# Reading a minibinder interface on shikimate kinase

The target is shikimate kinase from Helicobacter anatolicus, and the binder is a 78-residue helical protein.

Target sequence: MCNNLVLIGFMGSGKSTIGKKLSTLLDYKFIDSDCFIEKKEGRKISEIFQTNGEKYFRNLEKEFIQSHRQNSYSVIATGGGMPIYNDITQMGYIIYLKADFNIIQKRIEDSHTRPLFADLNKAYALFLQRQKIYEKTCNLIINANNPLQKILQDIMLQIKTNQNNKS

Starting design: MSEIMSEEELKKLVEESDDPEKALEILGDNYLEARKKGDEERAERVSKLLNKVMRENLELVEKGFDIMDRVEEELKKQ

Computed backbone of the complex, before any changes:
Amino acid sequence: MCNNLVLIGFMGSGKSTIGKKLSTLLDYKFIDSDCFIEKKEGRKISEIFQTNGEKYFRNLEKEFIQSHRQNSYSVIATGGGMPIYNDITQMGYIIYLKADFNIIQKRIEDSHTRPLFADLNKAYALFLQRQKIYEKTCNLIINANNPLQKILQDIMLQIKTNQNNKS
Amino acid sequence: MSEIMSEEELKKLVEESDDPEKALEILGDNYLEARKKGDEERAERVSKLLNKVMRENLELVEKGFDIMDRVEEELKKQ
């Protein structure tokens, strides 16, 4: 098993916030794939979409995945689309931060760091589609409806339990 | 009152303490001191001991992060 922990989940599920804290707790490196791509490109993802289109961005995600497979003792927070358009299994042990749609909405509203969903019906439909893929892709599902500290405790306990309970 | 300790003394505290909550507070004080002095190597090593206490005492994870947040807030008062 790769030493990387890979966080997946819908936007607003807490991947970056939880990932940063988890990496601190483990003495692991923290990598946010969207931030990495933005730094490498020197521009925001929104600018990449507007100028070069979605297909170009998905190629940047593919390049990210290729460069971040193998043991690097990192926590990687992925963009919400990365597991949808790519095979990410080579990047490490995949943890799905599963939260209810209404909890995600509240977190986005409370954070003030992202715009609210422009079309709630489309967002919910996308959420349902992506949830199925996240569940199939992951090695571990974590209840991300809980407070941050509980989520971190659950991840740590489950990682230890899975290591000890291999048949 | 701050108990500033050598790294060897801090390691011994972590290994031998029967009060991990108090160990976290002492580590927090030593982490802040290292940061204020700009001793980044000491600060990193002390933070790793603090993280180790949290990993070994999962019920204290919230307290451990609260201590780190207090350290960052104190440093901003500069």
């Amino acid at each position: 098993m790769c030493n990387n922990l890979v966080l997946i989940g819908f936007m607003g599920s807490g991947k970056s916030t939880i990932g940063k804290k988890l990496s601190t707790l483990l003495d692991y490196k923290f990598i946010d794939s969207d931030c990495f791509i933005e730094k490498k490109e020197g521009r925001k993802i929104s600018e990449i979409f507007q100028t070069n289109g979605e297909k170009y961005f998905r190629n940047l995600e593919k390049e990210f995945i290729q460069s971040h497979r193998q043991n690097s003792y990192s926590v990687i927070a992925t963009g919400g689309g990365m597991p949808i358009y790519n095979d990410i299994t080579q990047m490490g042990y995949i943890i799905y931060l599963k939260a209810d749609f209404n909890i995600i909405q509240k977190r986005i509203e409370d954070s003030h760091t992202r715009p609210l969903f422009a079309d709630l019906n489309k967002a919910y439909a996308l959420f349902l589609q992506r949830q199925k893929i996240y569940e199939k892709t992951c090695n571990l599902i974590i209840n991300a409806n809980n407070p941050l500290q509980k989520i971190l405790q659950d991840i740590m306990l489950q990682i230890k339990t899975n290591q000890n309970n291999k048949s | 009152m701050s108990e500033i300790m050598s790294e060897e003394e801090l390691k011994k505290l972590v290994e031998e303490s029967d009060d991990p909550e108090k160990a976290l507070e002492i580590l927090g004080d030593n982490y802040l001191e290292a940061r204020k002095k700009g001793d980044e190597e000491r600060a990193e090593r002390v933070s790793k001991l603090l993280n180790k206490v949290m990993r070994e005492n999962l019920e204290l994870v919230e307290k451990g992060f609260d201590i780190m947040d207090r350290v960052e807030e104190e440093l901003k008062k500069q």

All structures and binding changes here are computed predictions, not measurements.

The binder sits against two helical stretches of the target, one bearing K21, T24 and L25, the other Q149, Q153, M156 and L157. Binder M54, R55, V61 and F65 gather around target L25. From helix 3, N51 and R55 hydrogen-bond to the target backbone and engage D27 in a target loop. Binder L58, in the loop before helix 4, rests on M156 and L157, while E62 meets Q149 and M68 meets T24.

Each step modifies the running best, initially this design. Replacements always refer to binder residues.

## Step 1

The predicted effect of K48->Y with V61->D is a large drop in affinity. No reliable pose emerges. K48 only grazes target D27, whereas V61 lies against target L25. Burying a carboxylate beside leucine is a plausible cost, although the replacements are not tested separately.

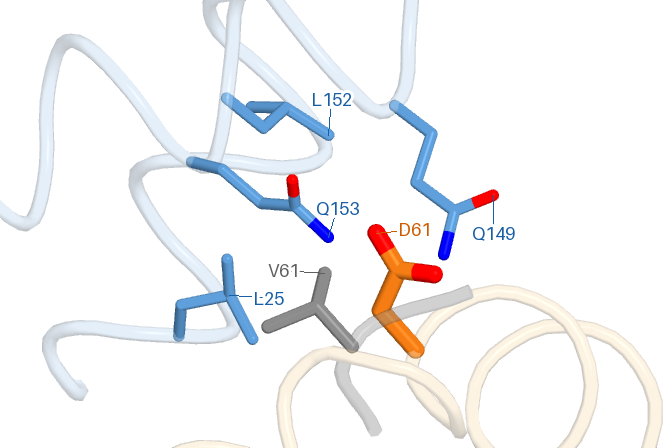
V61->D near target L25, Q149, L152 and Q153, with the old side chain gray, the new one orange and target residues blue. Each close-up shows one of several predicted models, with close polar atoms joined by dashes; the description keeps to bonds found in a majority of the models.

## Step 2

With N51->H, R55->W, V61->N and D69->Y, the binder likely ranks far below the running best. Its placement becomes uncertain. N51 and R55 normally hydrogen-bond to the backbone of target T24 and L25, respectively, and both engage D27. Rings may fit this polar arrangement poorly, while N61 makes a greasy contact polar. D69 has no regular partner.

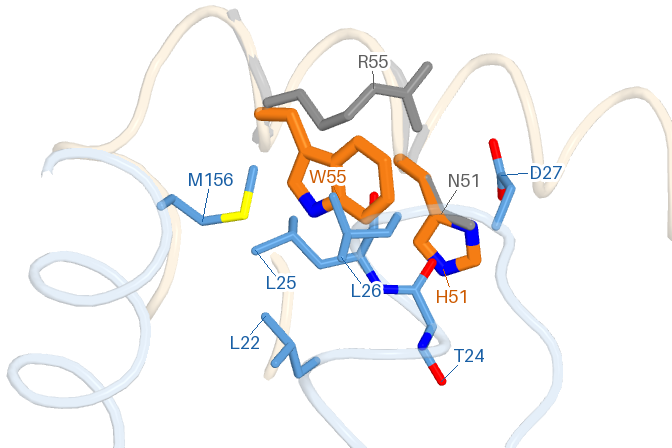
R55->W and N51->H, overlaid on the earlier pose, near target T24, L25, D27 and M156.

## Step 3

For L58->V with E59->D, the computed verdict is a roughly equivalent binder. V58 still covers target M156 and L157 and also meets K160. The backbone hydrogen bond to target Q153 passes from position 58 to V61, and position 59 remains marginal. N51 and R55 lose their bonds to target D27, so some rearrangement appears tolerable. Neither replacement is kept.

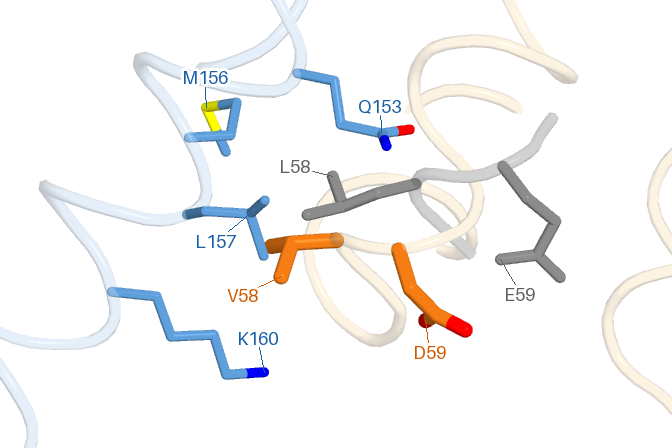
L58->V and E59->D beside target Q153, M156, L157 and K160.

## Step 4

Together, L58->M, V61->M and F65->M are a large predicted loss for binding. No dependable pose remains. The original residues cover target M156 and L157, L25, and the K21/T24/L25 patch, respectively. Methionine is also hydrophobic but is flexible and unbranched, which suggests that shape matters as well as greasiness.

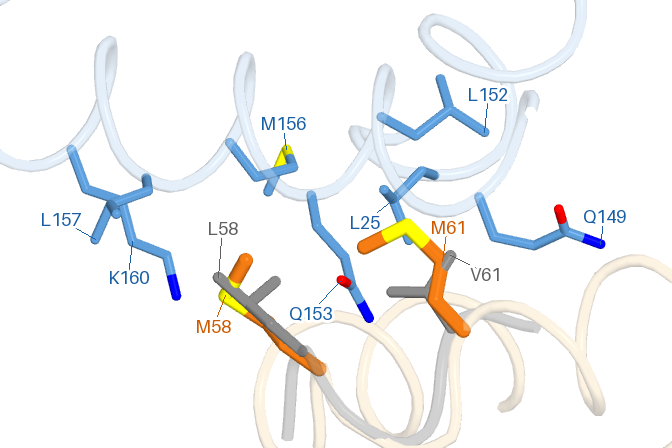
L58->M and V61->M near target L25, Q153, M156 and L157.

## Step 5

In the N51->A, L58->G variant, the modelled interaction is weakened. A51 cannot make asparagine's hydrogen bonds to target T24 and D27, and G58 only brushes Q153 and L157. Binder V61 gains contacts with Q153 and M156, but R55 loses its salt bridge and F65 leaves T24. Either trimmed side chain could account for the decline.

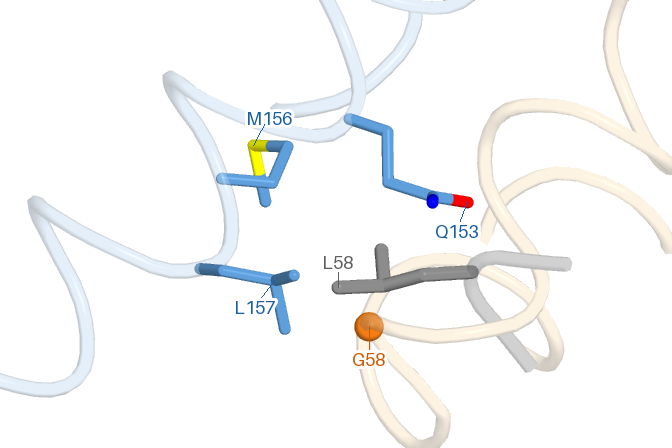
L58->G beside target Q153, M156 and L157.

## Step 6

In silico, N51->D, E59->R, E62->Q and F65->V should lower affinity sharply. The binder cannot be placed with confidence. D51 would offer a negative charge to target D27 where asparagine supplies a hydrogen bond, and V65 would cover less of K21, T24 and L25 than phenylalanine. Both are suspects, alongside the changes near target Q153 and Q149.

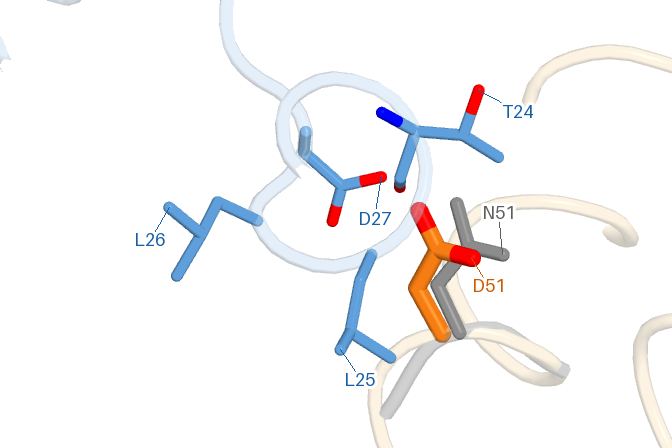
N51->D, overlaid on the earlier pose, near target T24, L25, L26 and D27.

## Step 7

The pair E59->N and V61->I is predicted to be affinity-enhancing. Valine meets only target L25, while isoleucine, one carbon larger and still beta-branched, also reaches L152 and Q153. Binder R55 adds contact with target L26. N59 grazes Q153 just as glutamate does, so fuller packing at 61 is the likelier explanation. Both replacements enter the running best.

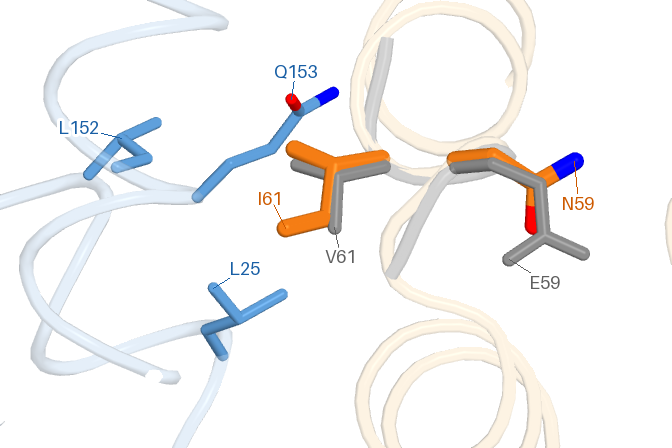
V61->I and E59->N beside target L25, L152 and Q153.

## Step 8

With I61->L, E62->L, F65->Q and D69->Q, the binder is expected to fall far below the running best. There is no trustworthy pose to inspect. Leucine shifts the branch point of the side chain fitted against target L25 and L152, and glutamine removes the ring covering K21, T24 and L25. The contact with Q149 is altered too, so the cause stays unresolved.

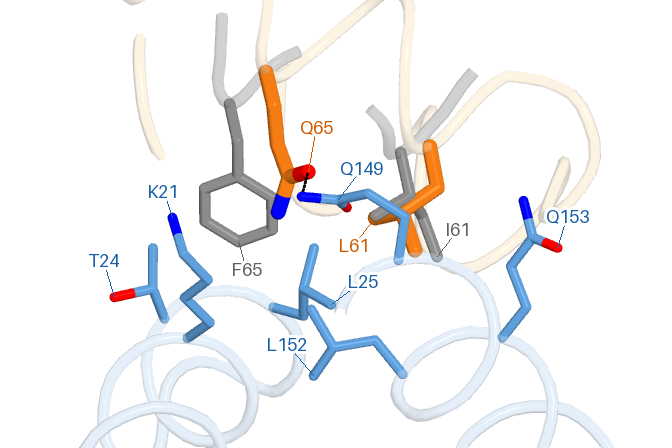
I61->L and F65->Q near target K21, T24, L25 and L152.

## Step 9

For N51->W, L58->W, N59->Y and D69->Q, the predicted verdict is a severely impaired binder. It has no well-defined position on the target. Tryptophan replaces both the small amide bonded to target T24 and D27 and the leucine on M156 and L157. With tyrosine next door at 59, crowding is a reasonable inference.

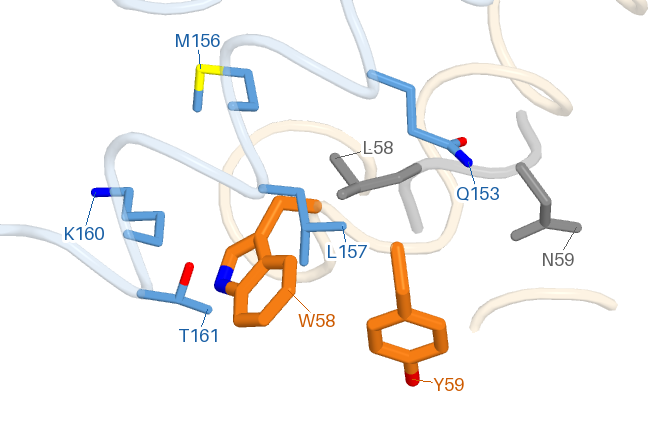
L58->W and N59->Y near target Q153, M156, L157 and K160.

## Step 10

The combination I4->F, N59->E and E62->P is a computed loss for binding. Position 4 stays off the interface, E59 skims target Q153, and P62 still touches Q149. Despite some new packing elsewhere, binder I61 loses target L152, and N51 and R55 lose their bonds to D27. Proline lacks a backbone NH and may subtly reposition helix 4.

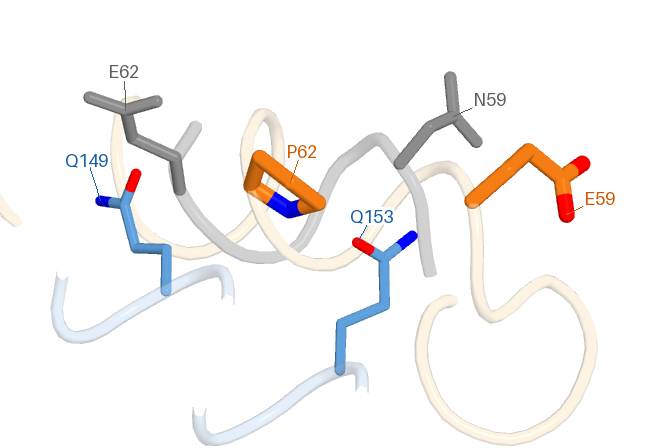
E62->P and N59->E beside target Q149 and Q153.

## Step 11

In the N59->E, I61->V, E62->L variant, the predicted interaction becomes weaker. L62 touches target L148 as well as Q149, and E59 gains a backbone hydrogen bond to Q149. However, V61 gives up L152 and Q153, and binder R55 loses L26. This undoes the packing added in step 7, supporting isoleucine at 61 without isolating it.

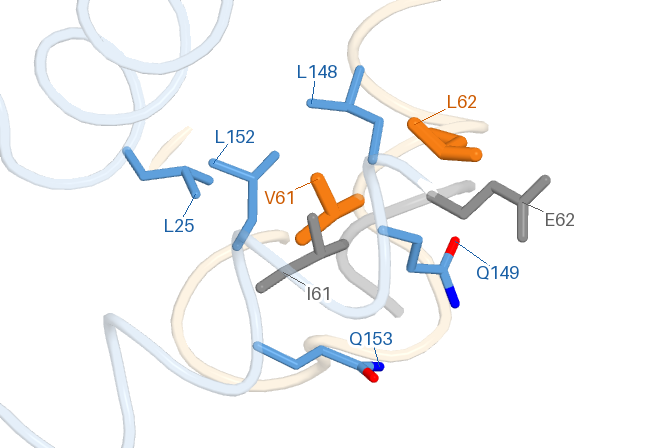
I61->V and E62->L beside target L25, L148, Q149, L152 and Q153.

## Step 12

In silico, S17->G, K36->L, K48->R and E62->D should raise affinity. Positions 17 and 36 make no lasting target contact. Lysine at 48 merely rests against target D27, whereas arginine forms a salt bridge, its broad guanidinium group being well suited to a carboxylate. The shorter D62 retains target Q149, and binder N59 gains a backbone hydrogen bond to that residue. Either interface replacement may contribute, and all four are carried forward.

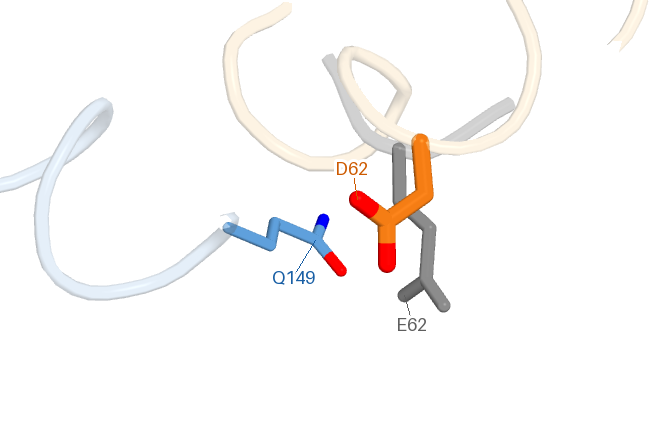
E62->D beside target Q149.

## Step 13

The set R55->K, L58->R, I61->M and F65->E is predicted to be strongly affinity-reducing. No convincing pose is found. R58 and E65 would bring charges onto the hydrophobic contacts with target M156, L157 and L25. Lysine keeps the charge at 55 but has fewer hydrogen-bond donors for D27 and the nearby backbone, and M61 loses isoleucine's branching.

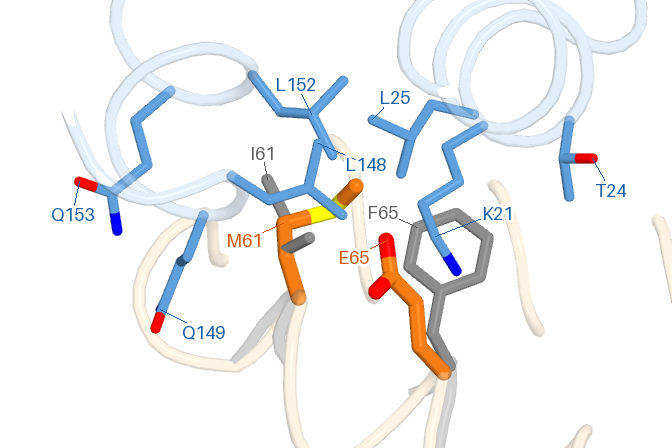
F65->E and I61->M, overlaid on the earlier pose, near target K21, T24, L25 and L152.

## Step 14

With E56->D, K63->V and M68->L, the binder likely ranks above the running best. Neither 56 nor 63 holds a steady target contact, and L68 touches target T24 less than methionine does. Binder D62 gains a hydrogen bond to target Q149, which may help, but the replaced residues' own contacts do not explain the gain. All three replacements are kept.

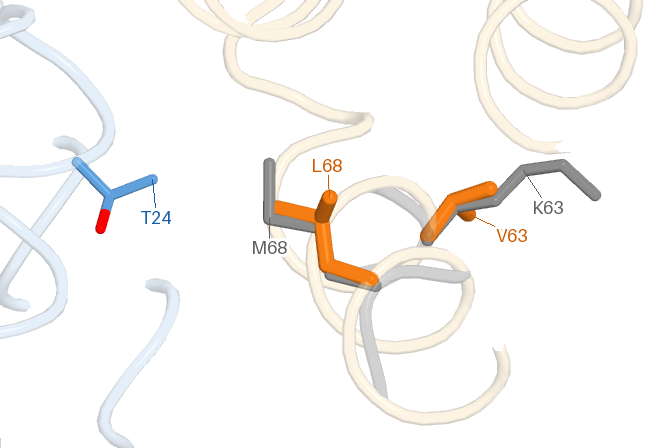
M68->L and K63->V, with target T24.

## Step 15

For R48->N, D62->Y and F65->D, the computed verdict is a much poorer binder. Its pose is unresolved. Neutral N48 cannot form a salt bridge with target D27, Y62 puts a bulky ring where aspartate bonds to Q149, and D65 brings charge toward L25. Any of these could be costly.

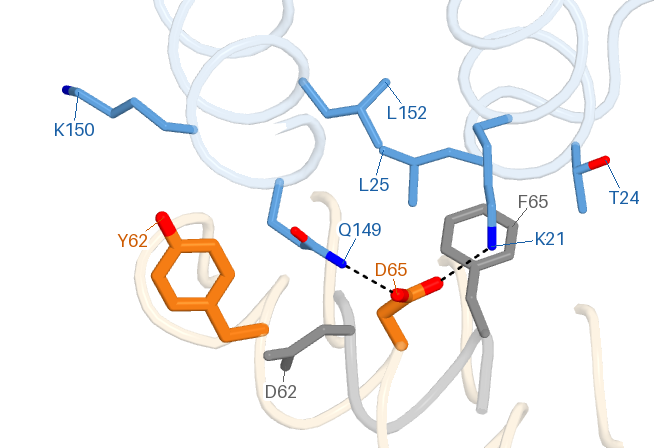
F65->D and D62->Y near target K21, T24, L25 and Q149.

## Step 16

Together, R48->V, R55->Y, F65->E and L68->M are a major predicted loss for binding. The binder lacks a credible placement. Both arginines that pair with target D27 disappear, and glutamate replaces the ring on K21, T24 and L25. Methionine at 68 is tolerated in earlier designs, making it the least likely cause.

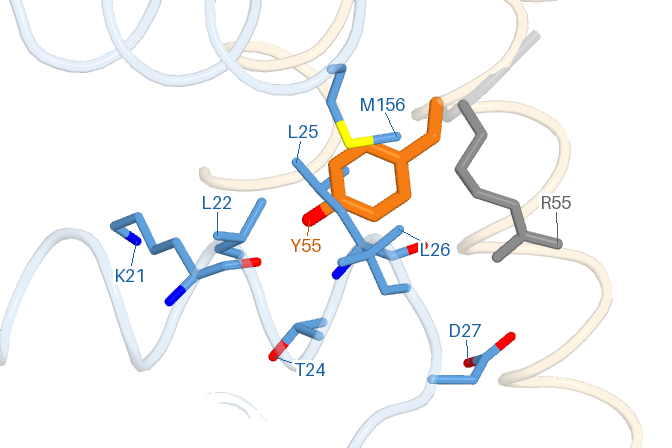
R55->Y, overlaid on the earlier pose, near target L25, L26, D27 and M156.

## Step 17

In the R55->F, L58->Q, L68->W variant, the modelled interaction is greatly weakened. The complex has no reliable arrangement. Phenylalanine might mimic arginine's packing on target L25 and M156, but not its side-chain hydrogen bonds or salt bridge. Q58 brings a polar amide to M156 and L157, and W68 adds bulk near T24.

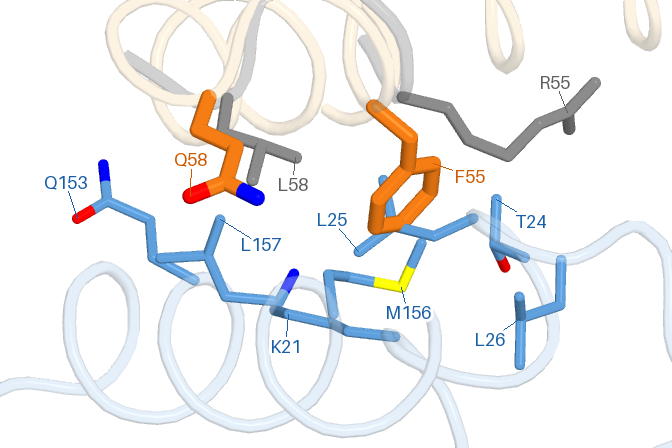
R55->F and L58->Q, overlaid on the earlier pose, near target L25, Q153, M156 and L157.

## Step 18

In silico, E33->D, R48->K and F65->Y should lower affinity substantially. Position 33 is off the interface. Y65 hydrogen-bonds to the backbone of target K21 and contacts K21 and L152, but loses phenylalanine's packing on T24 and L25. Target D27 loses its bonds to positions 48, 51 and 55, and binder N59 loses its bond to Q149. Since earlier designs tolerate K48, a ring displaced by its added hydroxyl is the leading suspect.

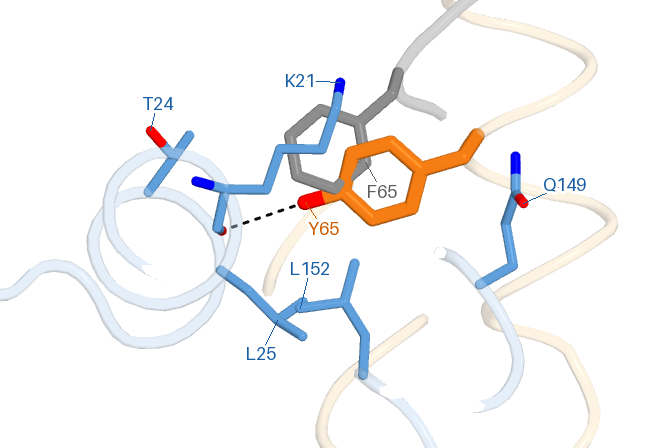
F65->Y beside target K21, T24, L25, Q149 and L152.

## The resulting design

The overall best is the design from step 14. It has a confidently modelled interface and is predicted to bind far better than the start. It carries S17->G, K36->L, K48->R, E56->D, E59->N, V61->I, E62->D, K63->V and M68->L.

Final sequence: MSEIMSEEELKKLVEEGDDPEKALEILGDNYLEARLKGDEERAERVSRLLNKVMRDNLNLIDVGFDILDRVEEELKKQ

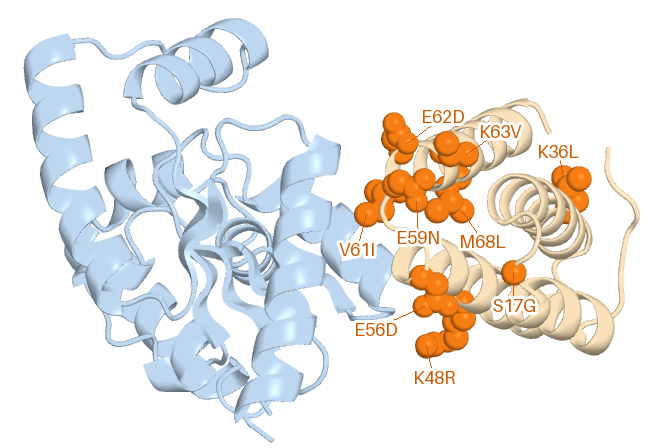
The whole final complex, with the target pale blue, the binder pale orange and side chains that differ from the start as orange spheres.

## What this target wants

The predictions favor closely fitted hydrophobic side chains around target L25: binder M54, an I61 that also reaches L152, and F65 across K21 and T24. Every variant replacing F65 fares far worse, though always with other changes present. Position 58 suits a branched aliphatic residue, leucine or valine, over target M156 and L157.

At the polar edges, the predictions favor arginines at binder 48 and 55 to pair with target D27, and asparagine at 51 to bond with D27 and the T24 backbone. Target Q149 is well served by a short aspartate at 62 and the backbone of residue 59.

The modelled results argue against charged or polar side chains at 58, 61 and 65, aromatic rings at 51, 55 and 58, removing the side chain at 58, and proline at 62. Because the replacements come in groups, these preferences are inferences from the overall pattern.